# Mutating a minibinder against a 4-vinyl reductase 4VR domain-containing protein

The target, a 4-vinyl reductase 4VR domain-containing protein: MGKNGSGEEKEFLMWDAIFSIEEGRRKLGEEMPVAFYRMFEYSIRDTLIEMVGKERMIQIFRTAGEKAGREFYQRNLDGSLMLNDFLGQLQQKLLDYKVGMLRVEKFDVQTGHAVLTVGEDLDCSGFPDFGETVCNYDEGFIAGILKAYTQKEYVVTEIDCWANGSDVCRFDARVLKEG

The starting minibinder, 94 residues long: QTIYQNPVTLEELVEFDEADERRHRRSGTAESARRAERRRRRRLRRLVEPGADVELVAAYVQYYASRYGGLDPDLAAAVRAFLARNGYPSVDLQ

Backbone model:
Amino acid sequence: MGKNGSGEEKEFLMWDAIFSIEEGRRKLGEEMPVAFYRMFEYSIRDTLIEMVGKERMIQIFRTAGEKAGREFYQRNLDGSLMLNDFLGQLQQKLLDYKVGMLRVEKFDVQTGHAVLTVGEDLDCSGFPDFGETVCNYDEGFIAGILKAYTQKEYVVTEIDCWANGSDVCRFDARVLKEG
Amino acid sequence: QTIYQNPVTLEELVEFDEADERRHRRSGTAESARRAERRRRRRLRRLVEPGADVELVAAYVQYYASRYGGLDPDLAAAVRAFLARNGYPSVDLQ
Repeated sequence: MGKNGSGEEKEFLMWDAIFSIEEGRRKLGEEMPVAFYRMFEYSIRDTLIEMVGKERMIQIFRTAGEKAGREFYQRNLDGSLMLNDFLGQLQQKLLDYKVGMLRVEKFDVQTGHAVLTVGEDLDCSGFPDFGETVCNYDEGFIAGILKAYTQKEYVVTEIDCWANGSDVCRFDARVLKEG
Repeated sequence: QTIYQNPVTLEELVEFDEADERRHRRSGTAESARRAERRRRRRLRRLVEPGADVELVAAYVQYYASRYGGLDPDLAAAVRAFLARNGYPSVDLQ
């Protein structure tokens, strides 16, 4: 049983399919417990570490996050807003989706360097101290949004996390590509 | 030009510390006490990074020193350097 190539058309259908919830979940609705979101994410994370190692796991999650961040931007954010208003809209959308409480500790407009915190982060808030940061999907997600808005390539690295002894996720975001 | 959005307030910083203290009291273990201490030390270290609000740092440091009996030498040195860089008067950190 051969299926010929799954081109780019299937990727577009996948995003629309992900958001087609209401018809199929008439009784259960659109929400689920945080623990089940985390079970999916962290079981995949552990499996990737076992199969391809930690460095490749990080890159896979950052890449997946970047794709999702771009889609989130396209569906939820207004790129015509000035930066301060754009960041305020982003804050509100993340709060509405219960992803976390965004703060901008700094955004240097000249260099593009930003430090962002996410309080009550969906991925990790409440974790014990494992001695390392874990929010690699968020790194990609933020990078994807910033790339879409600024049209510049970003590298985003989590520098504080519940998993490394903090009580907030803090992300260092820097422009990577020369323009 | 630097943009700040939804900056943390003194009241929030204090509540973060007090929430950790309440969790430690419920647990009562030496490990929970060390965890609370590590968090508040990290929180203060992040606040003295370049570009931070000097008035907020000064207020939080005075709260911290009063609440926890001063700052250890390394943290006190970092705070003094930060305040001096930003032209803020010397404060008693002990």

The target site comprised a helical stretch from Leu83 to Gln91, a strand from Leu102 to Asp108, neighbouring Val109 and Val115, and strand and loop residues from Ile159 to Arg170. Every structure, gain, loss and neutral result here was estimated by computation, not measured.

## The binder's first strand and adjoining loop

The first mutant, I3M+R39H, weakened predicted affinity relative to the starting design. It replaced a branched side chain in the binder's first strand and an arginine in its second helix. Neither design could be placed reliably on the target, so contacts offered no explanation.

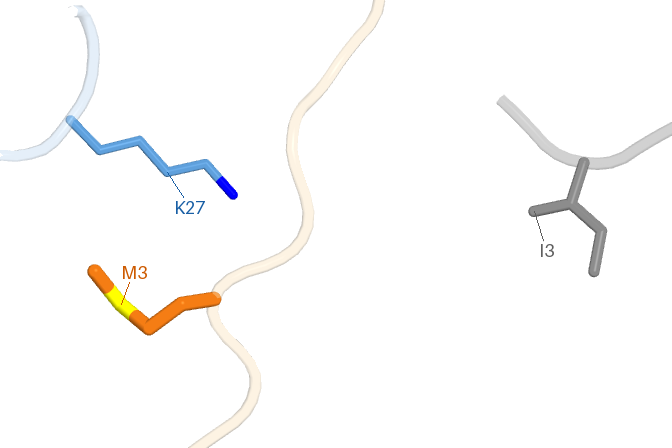
I3M near target Lys27, with the old binder laid onto the new pose, the old side chain gray, the new one orange and the target blue. Here and below, any dashes link polar atoms that lie close in one sampled model; the text follows the consensus of the predictions, so the two can differ.

T2Q+V8F+R42L+R46T, also built from the starting design, was predicted to be the weaker binder. It altered the strand and loop and removed two positive charges from the second helix, with the binding mode still unresolved.

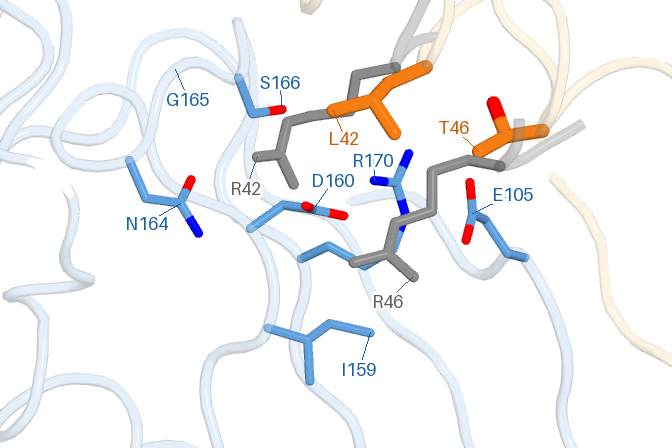
R46T and R42L with target Glu105, Ile159, Asp160, Asn164 and Arg170.

Modelled engagement of the target waned with I3V+R46Y. Shortening binder residue 3 while making residue 46 aromatic produced no dependable pose to interpret.

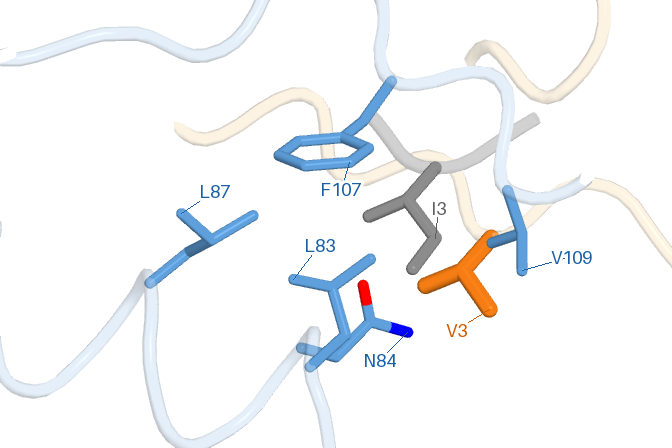
I3V with target Leu83, Asn84, Leu87, Phe107 and Val109.

N6S+V8E was expected to weaken binding. The binder's loop gained a smaller polar residue and a negative charge, but its placement stayed uncertain. The starting design remained the best design so far.

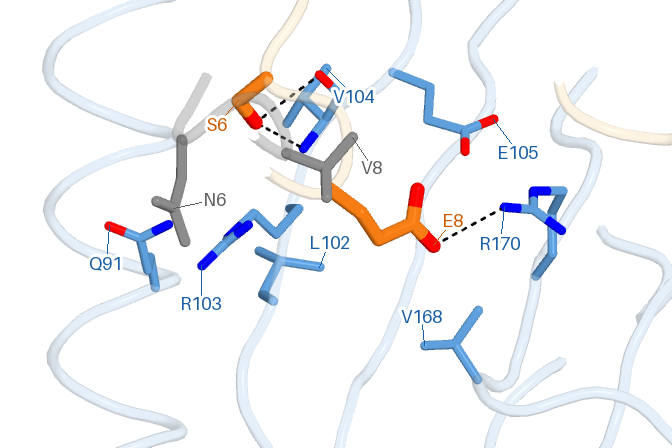
N6S and V8E with target Gln91, Arg103, Glu105, Val168 and Arg170.

Q5L+P50Y greatly improved predicted affinity, and a well-defined complex emerged. Binder Leu5 nestled against target Leu87, Gly88, Gln91 and Val104, pairing its backbone with that of Val104. On the second helix, binder Tyr50 rested against target Glu105 and Val115, hydrogen-bonded to Glu105 and made a backbone hydrogen bond to Lys106.

Leucine plausibly suited its partly nonpolar surroundings better than glutamine, while tyrosine offered reach and a hydroxyl that proline lacked. Neither could be credited alone, and both were carried forward.

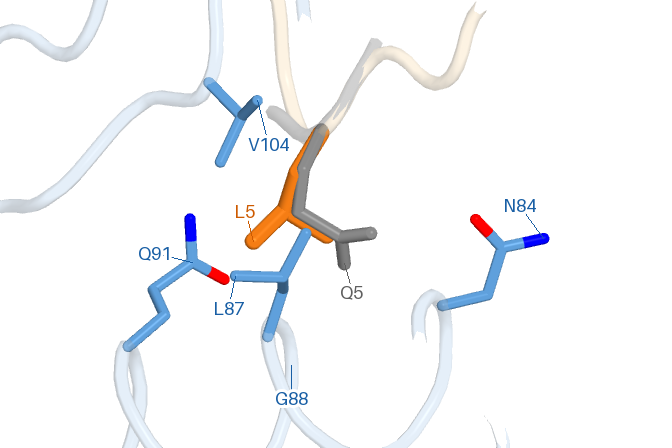
Q5L with target Asn84, Leu87, Gly88, Gln91 and Val104.

Built from this new best design, L5W+R42Y was predicted to be a much weaker binder, and the defined pose vanished. Tryptophan may have been too bulky for the space Leu5 had filled. Tyrosine also could not reproduce the salt bridge from binder Arg42 to target Asp160.

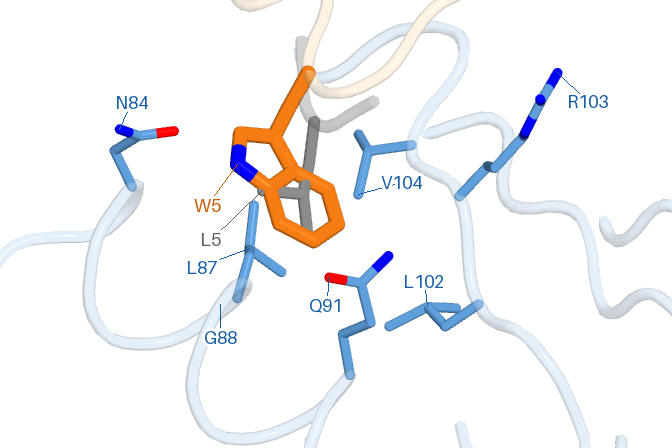
L5W with target Leu87, Gly88, Gln91, Leu102 and Val104.

Computed engagement fell sharply with I3N+R46H, leaving no reliable complex. Binder Ile3 had lain against target Leu83, Asn84 and Val109, its backbone bonded to that of Phe107, while binder Arg46 had formed a salt bridge with target Asp160. Polar asparagine probably suited the hydrophobic patch poorly, and the shorter, mostly neutral histidine was unlikely to keep the bridge.

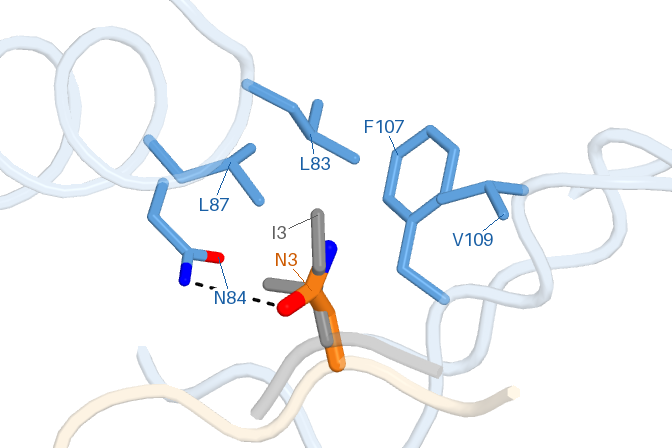
I3N with target Leu83, Asn84, Leu87, Phe107 and Val109.

## The binder's helices and the target surface around Asp160

F16W+R42K was expected to improve binding greatly. On the binder's first helix, Phe16 had only grazed target Asp167, whereas the larger Trp16 lay against both Asp167 and Val168. Binder Lys42 lost arginine's packing against target Asp160 but kept the salt bridge and the hydrogen bonds to Asn164, adding one to Ser166.

Nearby, binder Arg39 gained contact with target Trp162 and exchanged packing against Asp167 for a salt bridge. Binder Leu5 lost touch with target Gly88, and binder Arg46 lost its hydrogen bond to target Ile159. A better fit around the target's loop may have outweighed these losses. Both mutations joined the best design so far.

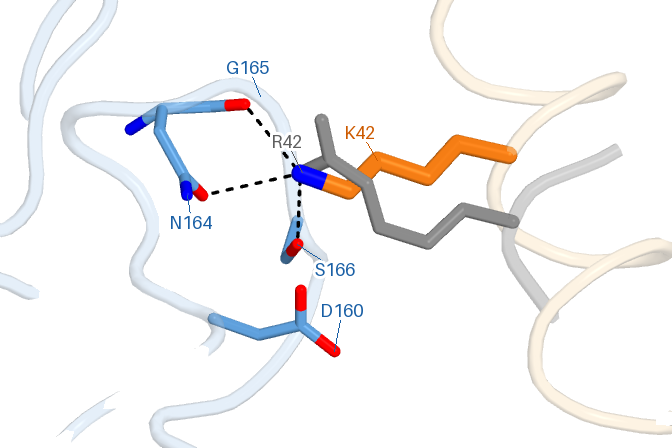
R42K with target Asp160, Asn164, Gly165 and Ser166.

N6G+K42L+E49Q+Q62R lowered predicted affinity. Binder Gly6 kept a backbone hydrogen bond to target Arg103 but lost asparagine's packing there. Binder Leu42 merely leaned on target Ser166, without lysine's salt bridge or hydrogen bonds. These losses likely outweighed a new salt bridge between binder Arg38 and target Asp129. Binder positions 49 and 62 made no lasting contact before or after.

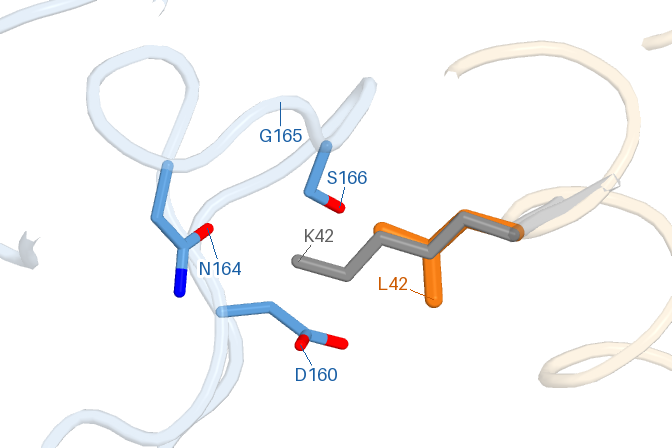
K42L with target Asp160, Asn164, Gly165 and Ser166.

L5F+W16F+K42R+Y50I, made from the same best design, was modelled as a far weaker binder. Binder Phe5 kept leucine's contacts and added target Gly88, but the reversions at 16 and 42 gave up target Val168 and Ser166. Binder Ile50 did not reach target Arg170, which Tyr50 had by then come to touch, and binder Arg39 lost its salt bridge to target Asp167. The cost may have been spread over several positions.

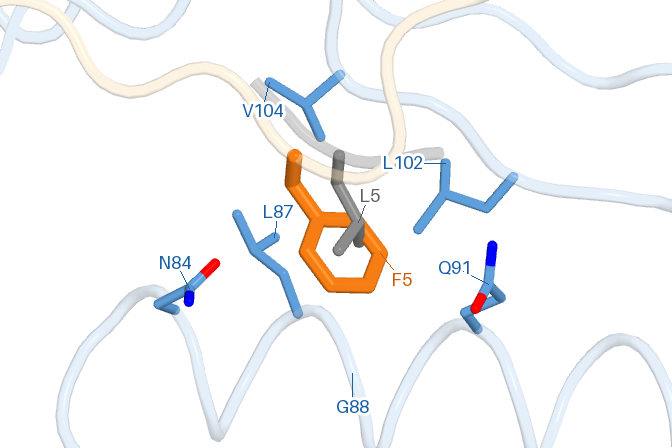
L5F with target Leu87, Gly88, Gln91, Leu102 and Val104.

Predicted engagement dropped steeply with E12N+Y50A, and the binder's placement became uncertain. Asparagine removed the charge that had paired binder Glu12 with target Arg103. Alanine removed the ring that had covered target Glu105, Val115 and Arg170. Either loss could have been responsible.

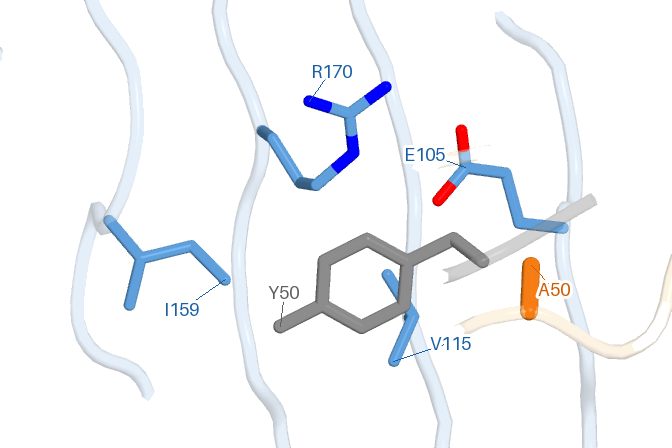
Y50A with target Glu105, Val115, Ile159 and Arg170.

## Along the target strand from Arg103 to Asp108

I3F+V8S+W16I+R46Y was expected to weaken binding severely, and it gave no trustworthy pose. Phenylalanine may have crowded the patch occupied by binder Ile3, isoleucine lacked the broad face of Trp16, and tyrosine lacked the charge that Arg46 had offered target Asp160. Binder Val8 had only brushed target Arg103.

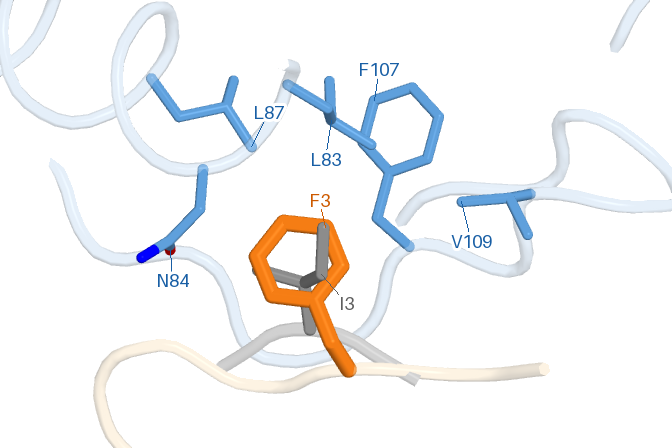
I3F with target Leu83, Asn84, Leu87, Phe107 and Val109.

The V8P+Q62R mutant was predicted to bind far more weakly than the best design so far, and its pose was unresolved. Binder Val8 had made little contact and Gln62, in the third helix, none that persisted, so lost contacts did not explain this. Proline may have restricted the loop's shape.

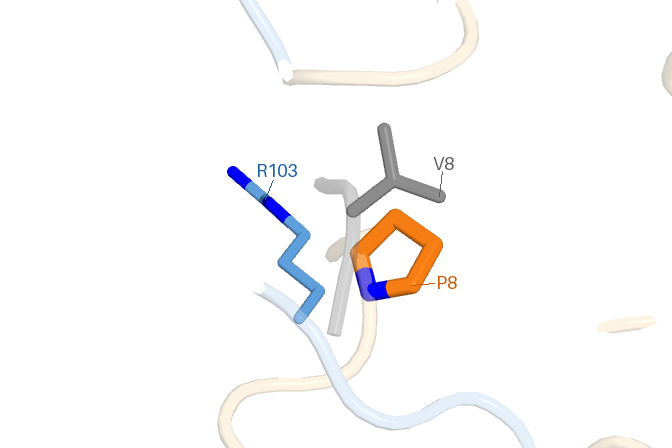
V8P with target Arg103.

Modelled engagement intensified with T2I+S27E+E49Q+G51S. Binder Thr2 had touched target Lys106, and the larger, nonpolar Ile2 reached Asp108 as well. Binder Asn6 also gained contact with target Gln91. Binder positions 27, 49 and 51 had no sustained contact in either design, although indirect effects on helix stability or charge remained possible. All four mutations were carried forward.

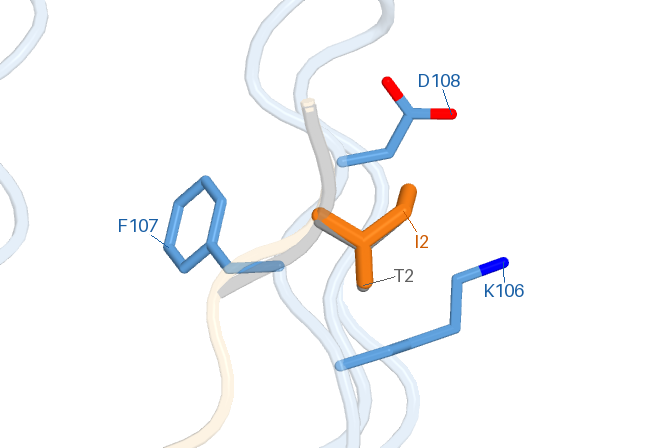
T2I with target Lys106, Phe107 and Asp108.

P7Q+Y64N reduced predicted affinity. Binder residue 7 only skimmed target Arg103, whether proline or glutamine, and binder residue 64 made no regular contact. The contacts left the decline unexplained, though a looser loop or poorer packing within the binder was conceivable.

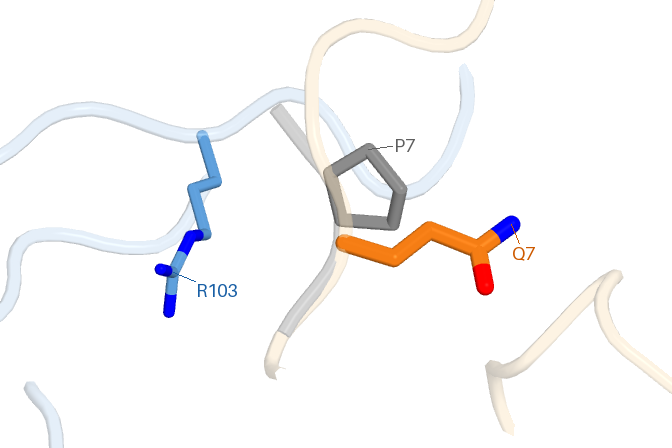
P7Q with target Arg103.

## Aromatic and aliphatic contacts across the interface

I2T+Y50F was expected to leave binding about as it was. Binder Thr2 gave up target Asp108, while binder Phe50 kept tyrosine's contacts with target Glu105, Val115 and Arg170 and added Ile159. This suggested that the ring mattered more than its hydroxyl, although the two mutations could have offset each other. Neither was kept.

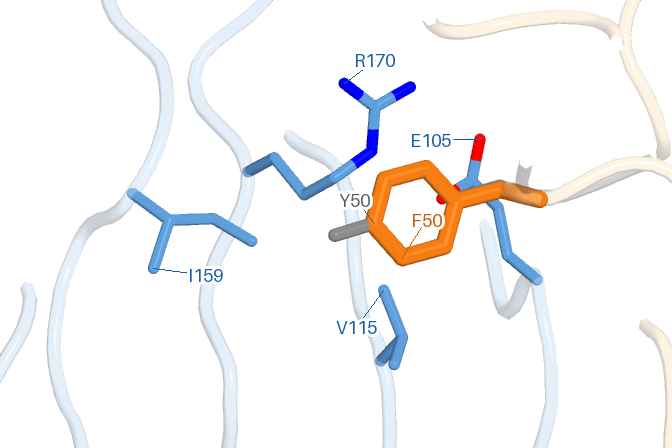
Y50F with target Glu105, Val115, Ile159 and Arg170.

V8E+W16R, built from the best design so far, was computed to be much the weaker binder. Binder Glu8 made fuller contact with target Arg103 than valine had, but brought its negative charge close to target Glu105. Binder Arg16 traded tryptophan's packing for a salt bridge to target Asp167, while binder Arg39 lost its own bridge to that residue and its contact with target Trp162. The new charge pair may simply have displaced an existing one.

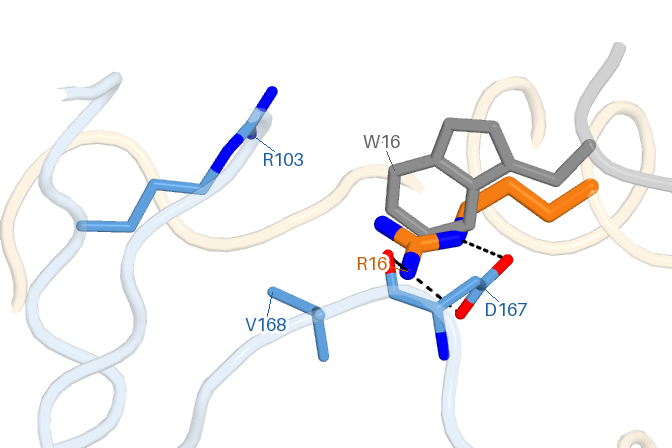
W16R with target Arg103, Asp167 and Val168.

Predicted engagement waned drastically with L5T+R43N, and no reliable pose remained. Threonine, smaller and more polar than binder Leu5, probably filled the space by target Leu87 and Val104 poorly. Neutral asparagine could not maintain the salt bridge from binder Arg43 to target Asp167.

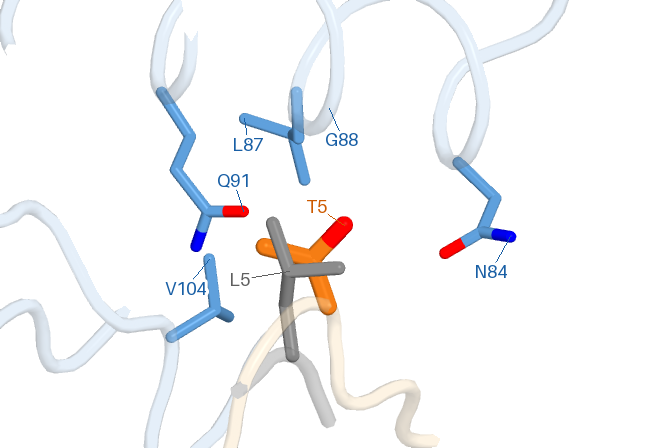
L5T with target Asn84, Leu87, Gly88, Gln91 and Val104.

## The whole interface

The best design overall carried T2I+Q5L+F16W+S27E+R42K+E49Q+P50Y+G51S and was predicted to bind far better than the starting design, in a well-defined pose.

Its sequence: QIIYLNPVTLEELVEWDEADERRHRREGTAESARRAERRRRKRLRRLVQYSADVELVAAYVQYYASRYGGLDPDLAAAVRAFLARNGYPSVDLQ

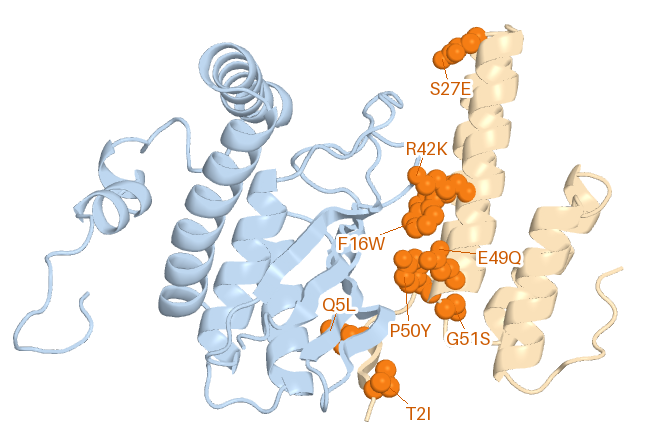
The final complex, with the target pale blue, the binder pale orange and side chains that differ from the start as orange spheres.

Because mutations always came in groups, preferences at single positions remained inferences. The predictions favored a binder strand whose backbone paired with target Val104 and Phe107, with medium-sized aliphatic side chains, Ile3 and Leu5, against the target's helix. They also favored a broad tryptophan at binder position 16, over target Asp167 and Val168, and an aromatic ring at binder position 50, over target Glu105, Val115 and Arg170.

Complementary charges completed the favored interface: binder Lys42 and Arg46 faced target Asp160, binder Arg39 and Arg43 faced target Asp167, and binder Glu12 faced target Arg103. The predictions argued against removing those binder charges, placing polar or aromatic residues at 3 and 5, or giving up the rings at 16 and 50. They also favored leaving binder loop residues 6 to 8 alone, since every mutant that altered them was expected to bind more weakly.